# Design review: a minibinder for an adenylate and guanylate cyclase domain protein

The target is an adenylate and guanylate cyclase catalytic domain-containing protein from Alphaproteobacteria.

Target sequence: MREQRRLAAIVSADVAGYSRLMGRDESGTLAALKAIRQDVVDPEIAKQGGRIVKTTGDGLLLEFPSVVNAVRSALEVQTAMAGRTADIAEDRRITFRIGINLGDIIVDGGRHLRGRRQRRRPLTGDRPTWRHLHIEPRA

Starting binder sequence: EEELKRTVAAAMSDLVNIKDKKELKEKYEMYVKELKEMGEKYGYDKDDIKEFISLLSFAYEKQ

Predicted starting complex, target first:
């Protein structure tokens, strides 16, 4: 197997229809989201070695050490949410939209990312940028 | 360009969000075909294409 770095994964998770849910029942939606964070999201992230990079009102930015960890966590979260909300009316059901992005690990908004990118940089025409990103020589 | 990486990211995002098993299978097959076509069209490393297809298969099978 190549000793290439695994692609780090950045995951965004947000609530589908957040404005609608909040407009219908703000306090109930916030309470449910808090419970979901504690019961579903935080445990599943931890099981796959991920961490929360940033939180927003309806969303999370997550980091995982590999795409496999991110995918497994996302699938487990979506499965748990389906079971948790099965008896809730669809128009009141909290559903996550999860985006998985491939890239370098993001540490603090790009400065460390630029330093870590310097580690790879052979990127000329004989090494396309995206192949290099799968790559690269690191420690 | 980042087309391969973006395609993989889009595929993974679809595969983790789709709940309907028929739609999931259709999307999985579509993305596998697309990755193979991109590999030939743009000359990406064949081992990289295989790795990404294996990742899609993992996500699909863990559905």
């Amino acid at each position: 197997m190549r000793e290439q770095r695994r692609l780090a994964a950045i995951v965004s998770a947000d609530v589908a229809g957040y404005s609608r849910l909040m407009g219908r029942d703000e306090s109930g939606t916030l309470a449910a989201l808090k419970a979901i964070r504690q019961d579903v999201v935080d445990p599943e992230i931890a099981k796959q070695g991920g961490r929360i990079v940033k939180t927003t009102g309806d969303g999370l930015l997550l980091e995982f050490p590999s795409v496999v960890n991110a995918v497994r966590s996302a699938l487990e979260v979506q499965t748990a949410m389906a079971g948790r909300t099965a008896d809730i009316a669809e128009d009141r059901r909290i559903t996550f939209r999860i985006g998985i992005n491939l890239g370098d690990i993001i540490v603090d908004g790009g400065r460390h990312l630029r330093g870590r990118r310097q580690r790879r940089r052979p990127l000329t025409g004989d090494r396309p940028t995206w192949r290099h990103l799968h790559i690269e020589p690191r420690a | 360009e980042e087309e391969l990486k973006r395609t993989v990211a889009a595929a993974m995002s679809d595969l983790v969000n789709i709940k309907d098993k028929k739609e999931l299978k259709e999307k999985y097959e579509m993305y596998v075909k697309e990755l193979k076509e991109m590999g030939e069209k743009y000359g990406y490393d064949k081992d990289d294409i295989k790795e990404f297809i294996s990742l899609l298969s993992f996500a699909y099978e863990k559905q």

All structures and binding effects described here are computed predictions, and none is an experimental measurement.

## 1. A9S and M12L

With A9S and M12L in the binder's first helix, computed binding goes up sharply. Ala9 only grazes target Ile100 and Asn101, whereas Ser9 hydrogen-bonds to the backbone of target Leu102. Leu12 keeps methionine's contacts with target Val71 and Ile100, and the pose shifts. The new hydrogen bond and a less flexible hydrophobic side chain may both contribute. Both mutations enter the parent sequence, the best design so far.

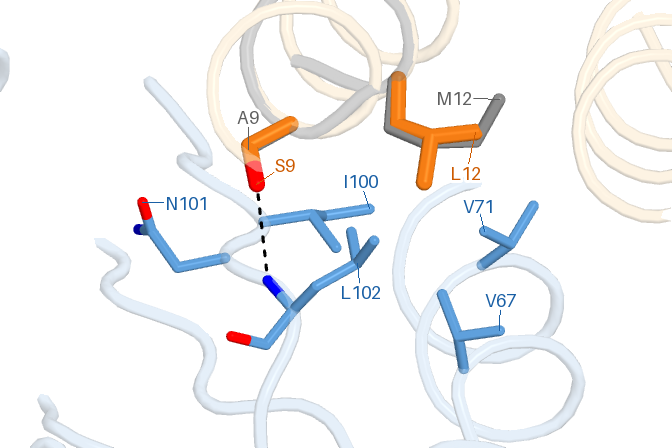
A9S and M12L near target Val71, Ile100 and Leu102, with the old binder overlaid on the new pose, old side chains in gray, new ones in orange and target residues in blue. In every panel, a dashed line is a polar contact in that particular model; only those that persist from model to model count as bonds in the text.

## 2. K5T and F58I

The K5T and F58I mutant ranks far lower than the parent sequence. Binder position 5 trades target Leu102 for Leu133. In helix 3, Phe58 lies against target Val68, Val71 and Arg72, while Ile58 meets Arg72 and Leu75. The binder docks differently, perhaps because the shorter, beta-branched side chains cannot reproduce the original packing.

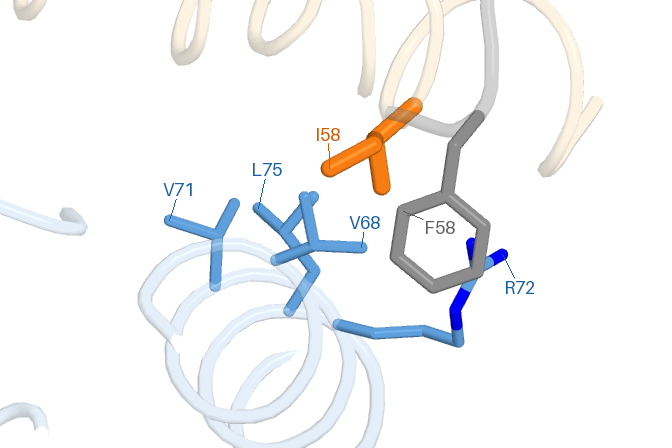
F58I beside target Val68, Val71, Arg72 and Leu75.

## 3. D48W and E51D

Together, D48W and E51D are predicted to be very harmful. Neither original helix 3 residue has a steady contact with the target, yet the mutant cannot be placed reliably. The contacts do not explain this result.

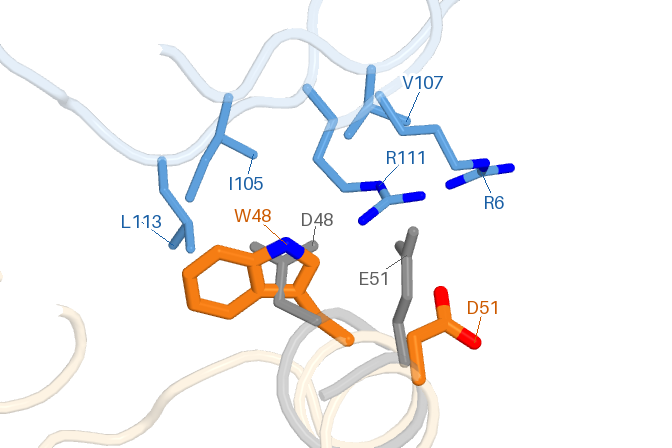
D48W and E51D, overlaid on the parent pose near target Arg6, Ile105 and Arg111.

## 4. F52Y and Q63N

F52Y with Q63N ranks higher, and both mutations are carried forward. Phe52 in helix 3 touches target Leu7 and Leu102, and Tyr52 retains only Leu102. The binder's terminal residue stays against target Leu75, while a backbone hydrogen bond from binder Val16 to target Gln78 disappears. No added contact at either mutated position accounts for the gain.

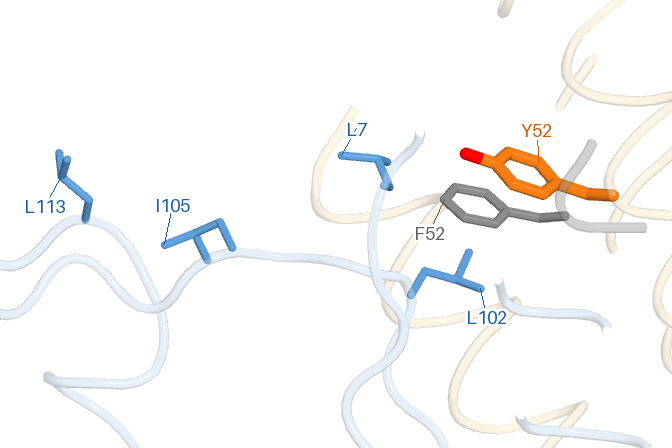
F52Y with target Leu7, Leu102, Ile105 and Leu113.

## 5. K5N, S13Y and V16L

Combining K5N, S13Y and V16L sends computed binding steeply down, leaving the pose uncertain. All three replace interface residues of helix 1. Lys5 touches target Leu102 and forms a salt bridge with Asp104. Ser13 sits against target Gly99 and hydrogen-bonds to the Ile100 backbone, and Val16 nestles among target Ala74, Leu75, Ile98 and Ile100. Lost charge pairing and crowding are both plausible causes.

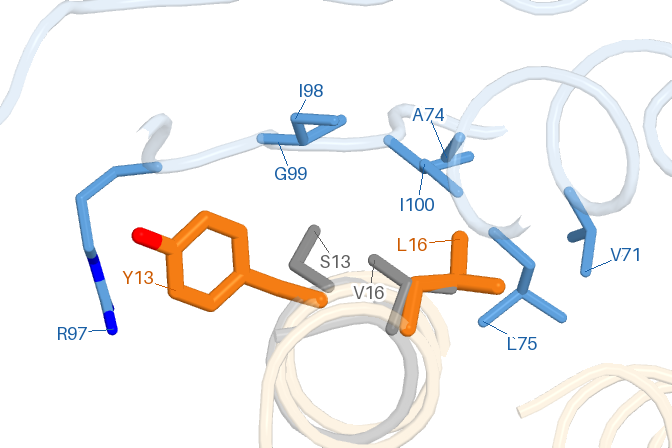
S13Y and V16L, overlaid on the parent pose by target Ala74, Leu75, Gly99 and Ile100.

## 6. E2I and S13T

The pair E2I and S13T is predicted to be harmless, ranking about level, and is not carried forward. Ile2 removes a negative charge near target Asp104. Thr13 preserves serine's contact with target Gly99 and its bond to the Ile100 backbone, suggesting that either small hydroxyl side chain can serve. Binder Ser9 and Val16 lose contact with target Asn101 and Ile98 respectively, which may offset any relief of repulsion.

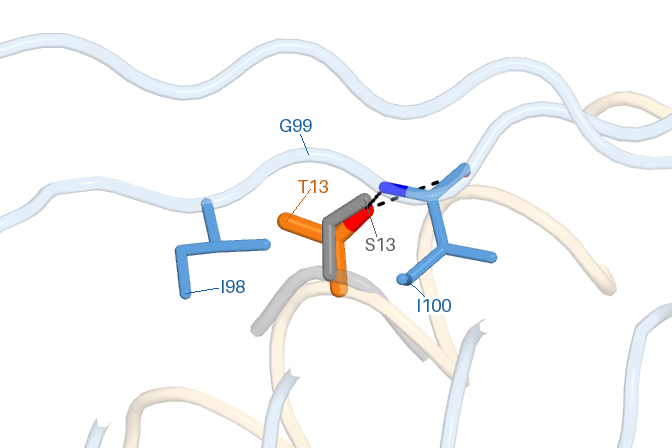
S13T alongside target Ile98, Gly99 and Ile100.

## 7. V16F, L55H and F58V

The mutant carrying V16F, L55H and F58V ranks much lower. Phe16 extends its contacts to target Val71 and Gln78, but neighboring binder Asn17 loses its hydrogen bond to Gln78 and its packing against Ile98. His55 still meets target Val67, now with a more polar group, and Val58 no longer reaches target Arg72. The ring at 16 may win its contacts at Asn17's expense, though the helix 3 mutations could also be responsible.

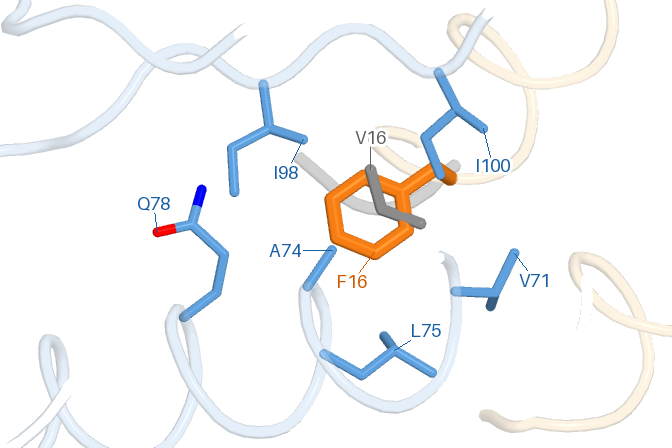
V16F among target Val71, Ala74, Leu75, Gln78, Ile98 and Ile100.

## 8. E2Q and K62L

After E2Q and K62L, computed binding goes down substantially. The local changes look favorable: Gln2 removes the like charge near target Asp104, and Leu62 rests more fully against target Leu75 and gains a backbone hydrogen bond to Arg138. However, binder Ser9 loses target Asn101, and binder Leu12 loses target Ile100. Contacts gained at the end of helix 3 may come with poorer seating of helix 1.

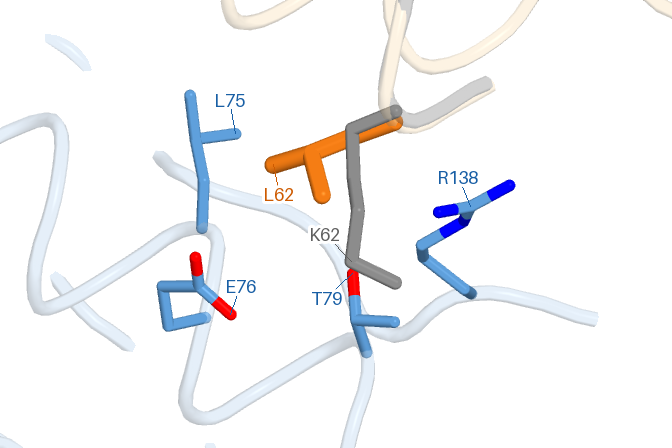
K62L near target Leu75 and Arg138, with the old binder overlaid on the new pose.

## 9. S9T and L12D

S9T plus L12D is predicted to be strongly harmful, and no dependable pose emerges. In the parent sequence, Ser9 touches target Asn101 and bonds to the Leu102 backbone, while Leu12 covers target Ile100. Burying aspartate against that hydrophobic residue is the likelier problem, although threonine's extra methyl is not tested alone.

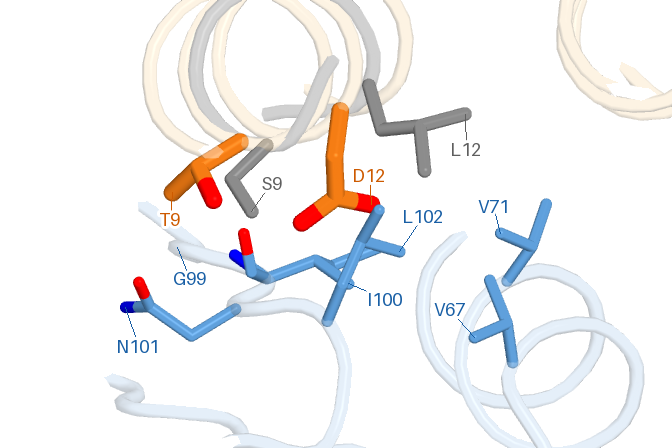
S9T and L12D, overlaid on the parent pose near target Val71, Ile100, Asn101 and Leu102.

## 10. S9P and Y52W

With S9P and Y52W, the binder ranks far lower and its placement is unresolved. Proline lacks the serine hydroxyl available to bond with the target Leu102 backbone, and it tends to disrupt helices. Tryptophan adds bulk where Tyr52 meets that same target leucine, so either mutation could be at fault.

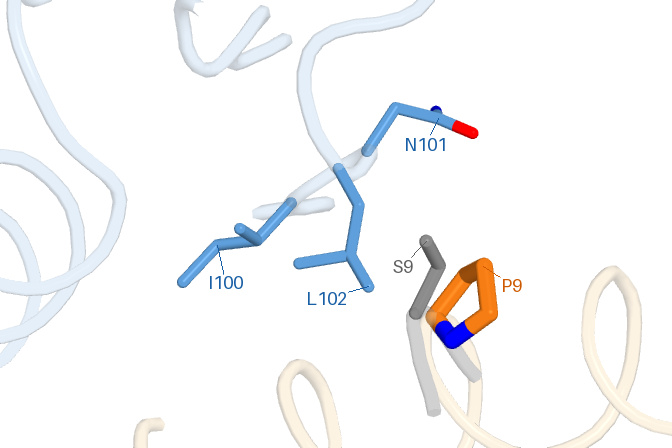
S9P, overlaid on the parent pose beside target Ile100, Asn101 and Leu102.

## 11. N17D and A59M

N17D and A59M bring computed binding down by a wide margin. Asn17 hydrogen-bonds to target Gln78 and the Ile98 backbone, whereas Asp17 holds no lasting contact. Met59 presses against target Val71 and Leu75, which alanine only brushes, but in a different pose. Aspartate lacks the amide's hydrogen-bond donor, so the binder may be losing a polar anchor.

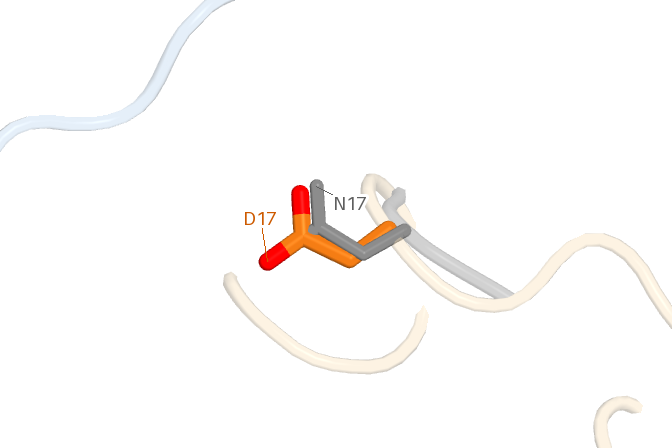
N17D, with the old binder overlaid on the new pose and no target residue near enough to draw.

## 12. Y52W and A59I

Pairing Y52W with A59I is predicted to be very harmful. Binder position 52 leaves target Leu102 for Val67 and Val68, and Ile59 settles against target Leu75 as the binder adopts another pose. Extra bulk on this face of helix 3 may prevent the parent arrangement, but neither mutation is isolated.

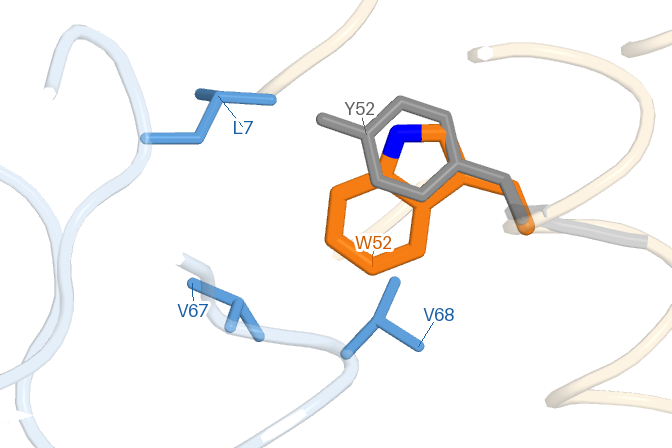
Y52W near target Leu7, Val67 and Val68, with the old binder overlaid on the new pose.

## 13. Y52A and F58Q

The Y52A and F58Q mutant ranks far below the parent sequence. Ala52 gives up target Leu102, and Gln58 keeps none of phenylalanine's contacts with target Val68, Val71 and Arg72. In the shifted pose, binder Leu4, Asp48 and Ala52 meet target Trp130. These contacts apparently cannot replace the hydrophobic coverage lost from helix 3.

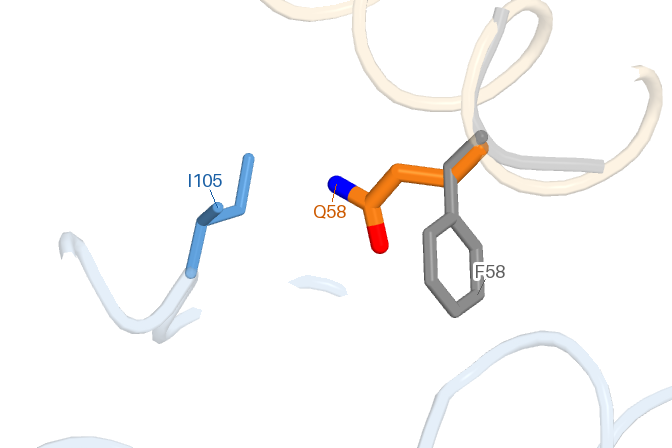
F58Q and target Ile105, with the old binder overlaid on the new pose.

## 14. L12W, E51D and Y52E

When L12W, E51D and Y52E are combined, computed binding drops sharply and the docking becomes uncertain. Tryptophan may be too large for Leu12's place against target Ile100, while Glu52 puts a charge where tyrosine meets target Leu102. Binder Glu51 has no steady contact to lose, but E51D also appears in mutant 3 and cannot be assumed harmless.

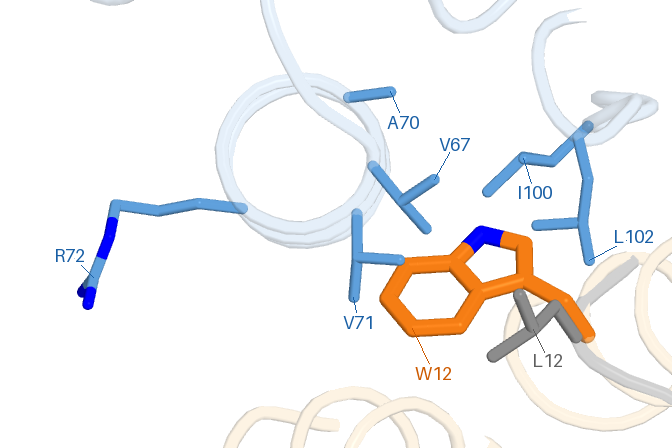
L12W, overlaid on the parent pose among target Val67, Val71, Ile100 and Leu102.

## 15. E2D and S13L

For E2D with S13L, the predicted effect is severely harmful, without a trustworthy pose. Asp2 retains the negative charge that lies near target Asp104 in the parent complex. Leu13 removes the hydroxyl suited to the target Ile100 backbone and adds bulk opposite Gly99. Alongside the tyrosine and threonine mutants, this suggests that position 13 needs a small hydrogen-bonding side chain.

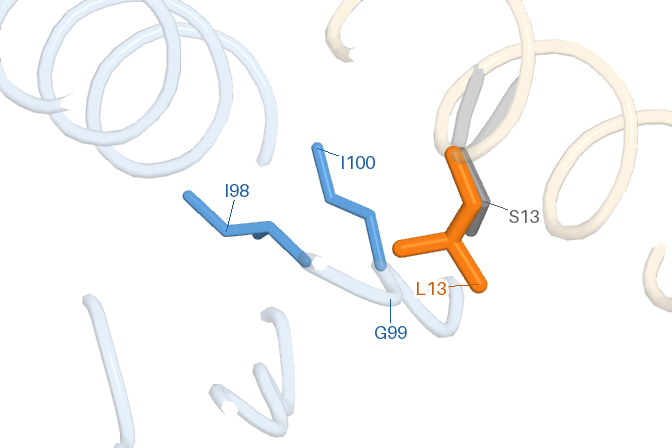
S13L, overlaid on the parent pose next to target Ile98, Gly99 and Ile100.

## 16. V16I and D20S

V16I with D20S ranks lower. Ile16 keeps target Leu75, Ile98 and Ile100 but loses Ala74. Binder Ser9, Leu12 and Asn17 also lose packing against target Asn101, Ile100 and Ile98 respectively. Binder loop position 20 has no stable contact in either form, so a plausible reading is that the extra carbon at 16 unseats helix 1.

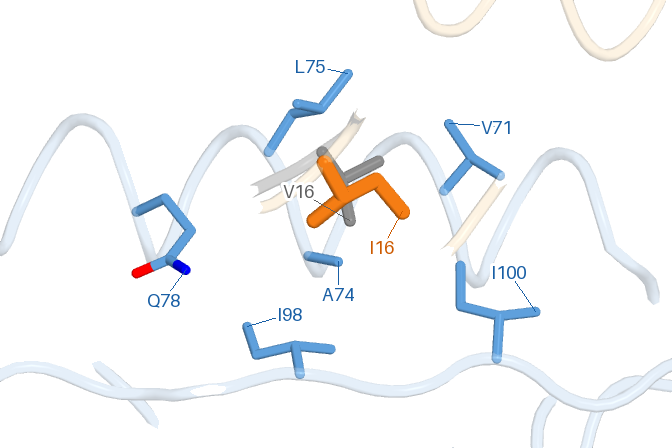
V16I surrounded by target Ala74, Leu75, Ile98 and Ile100.

## 17. E1D, F58L and K62N

With E1D, F58L and K62N, computed binding goes up, and all three are kept. Leu58 holds target Val68 and Val71 while releasing Arg72. Binder position 1 still has no steady contact, and position 62 still only skims target Leu75. The pose shifts, and binder Ser9 loses contact with target Asn101. Leucine may fit the two valines more comfortably, but the gain belongs to the combination.

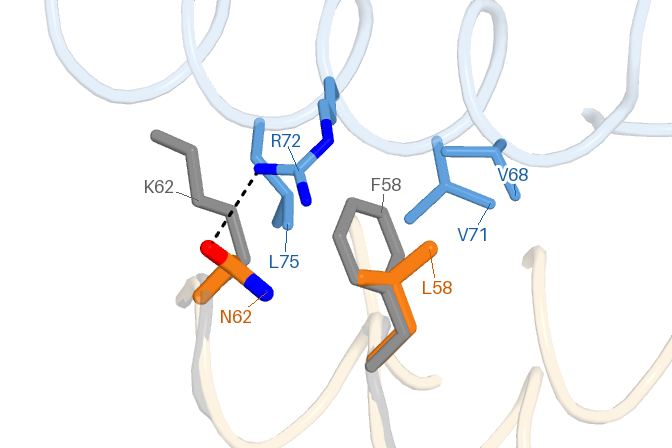
F58L and K62N by target Val68, Val71, Arg72 and Leu75, with the old binder overlaid on the new pose.

## The resulting design and what the predictions favor

Mutant 17 is the best overall, ranking far higher than the start with a confidently predicted interface. It carries E1D, A9S, M12L, F52Y, F58L, K62N and Q63N.

Final binder sequence: DEELKRTVSAALSDLVNIKDKKELKEKYEMYVKELKEMGEKYGYDKDDIKEYISLLSLAYENN

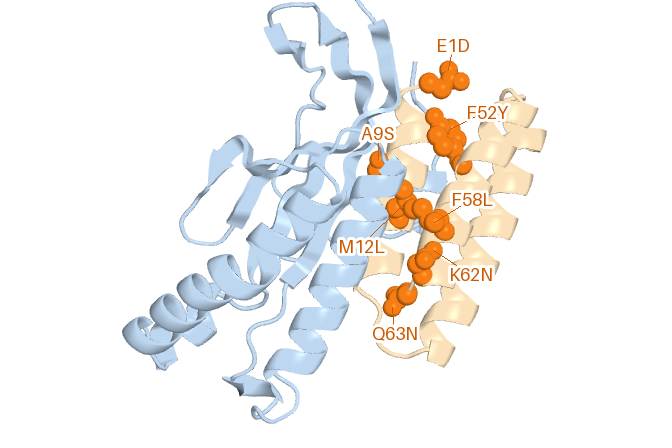
The final complex, with the target in pale blue, the binder in pale orange and side chains that differ from the start as orange spheres.

The predictions favor a first helix that offers small polar side chains to the target's strand backbone. Binder Ser9 bonds to target Leu102, Ser13 (or threonine) to target Ile100, and Asn17 to target Ile98, as well as to Gln78 on the target helix. Between them, modest hydrophobic residues fit best: Val8 against target Leu102, Leu12 against target Val71 and Ile100, and Val16 among target Ala74, Leu75, Ile98 and Ile100. Binder Lys5 supplies a positive charge for target Asp104.

On helix 3, they favor Tyr52 against target Leu102, and leucines at 55 and 58 over target Val67, Val68 and Val71, with the binder's terminal Asn63 resting on target Leu75.

Because every mutant combines changes, the warnings about single binder positions are inferences. The predictions argue against proline at 9, acidic residues at 12, 17 or 52, tryptophan at 12 or 52, bulky residues at 13 or 59, anything larger than valine at 16, and polar or beta-branched residues at 58. They also disfavor extra contacts that come at the cost of helix 1's fit along the target strand.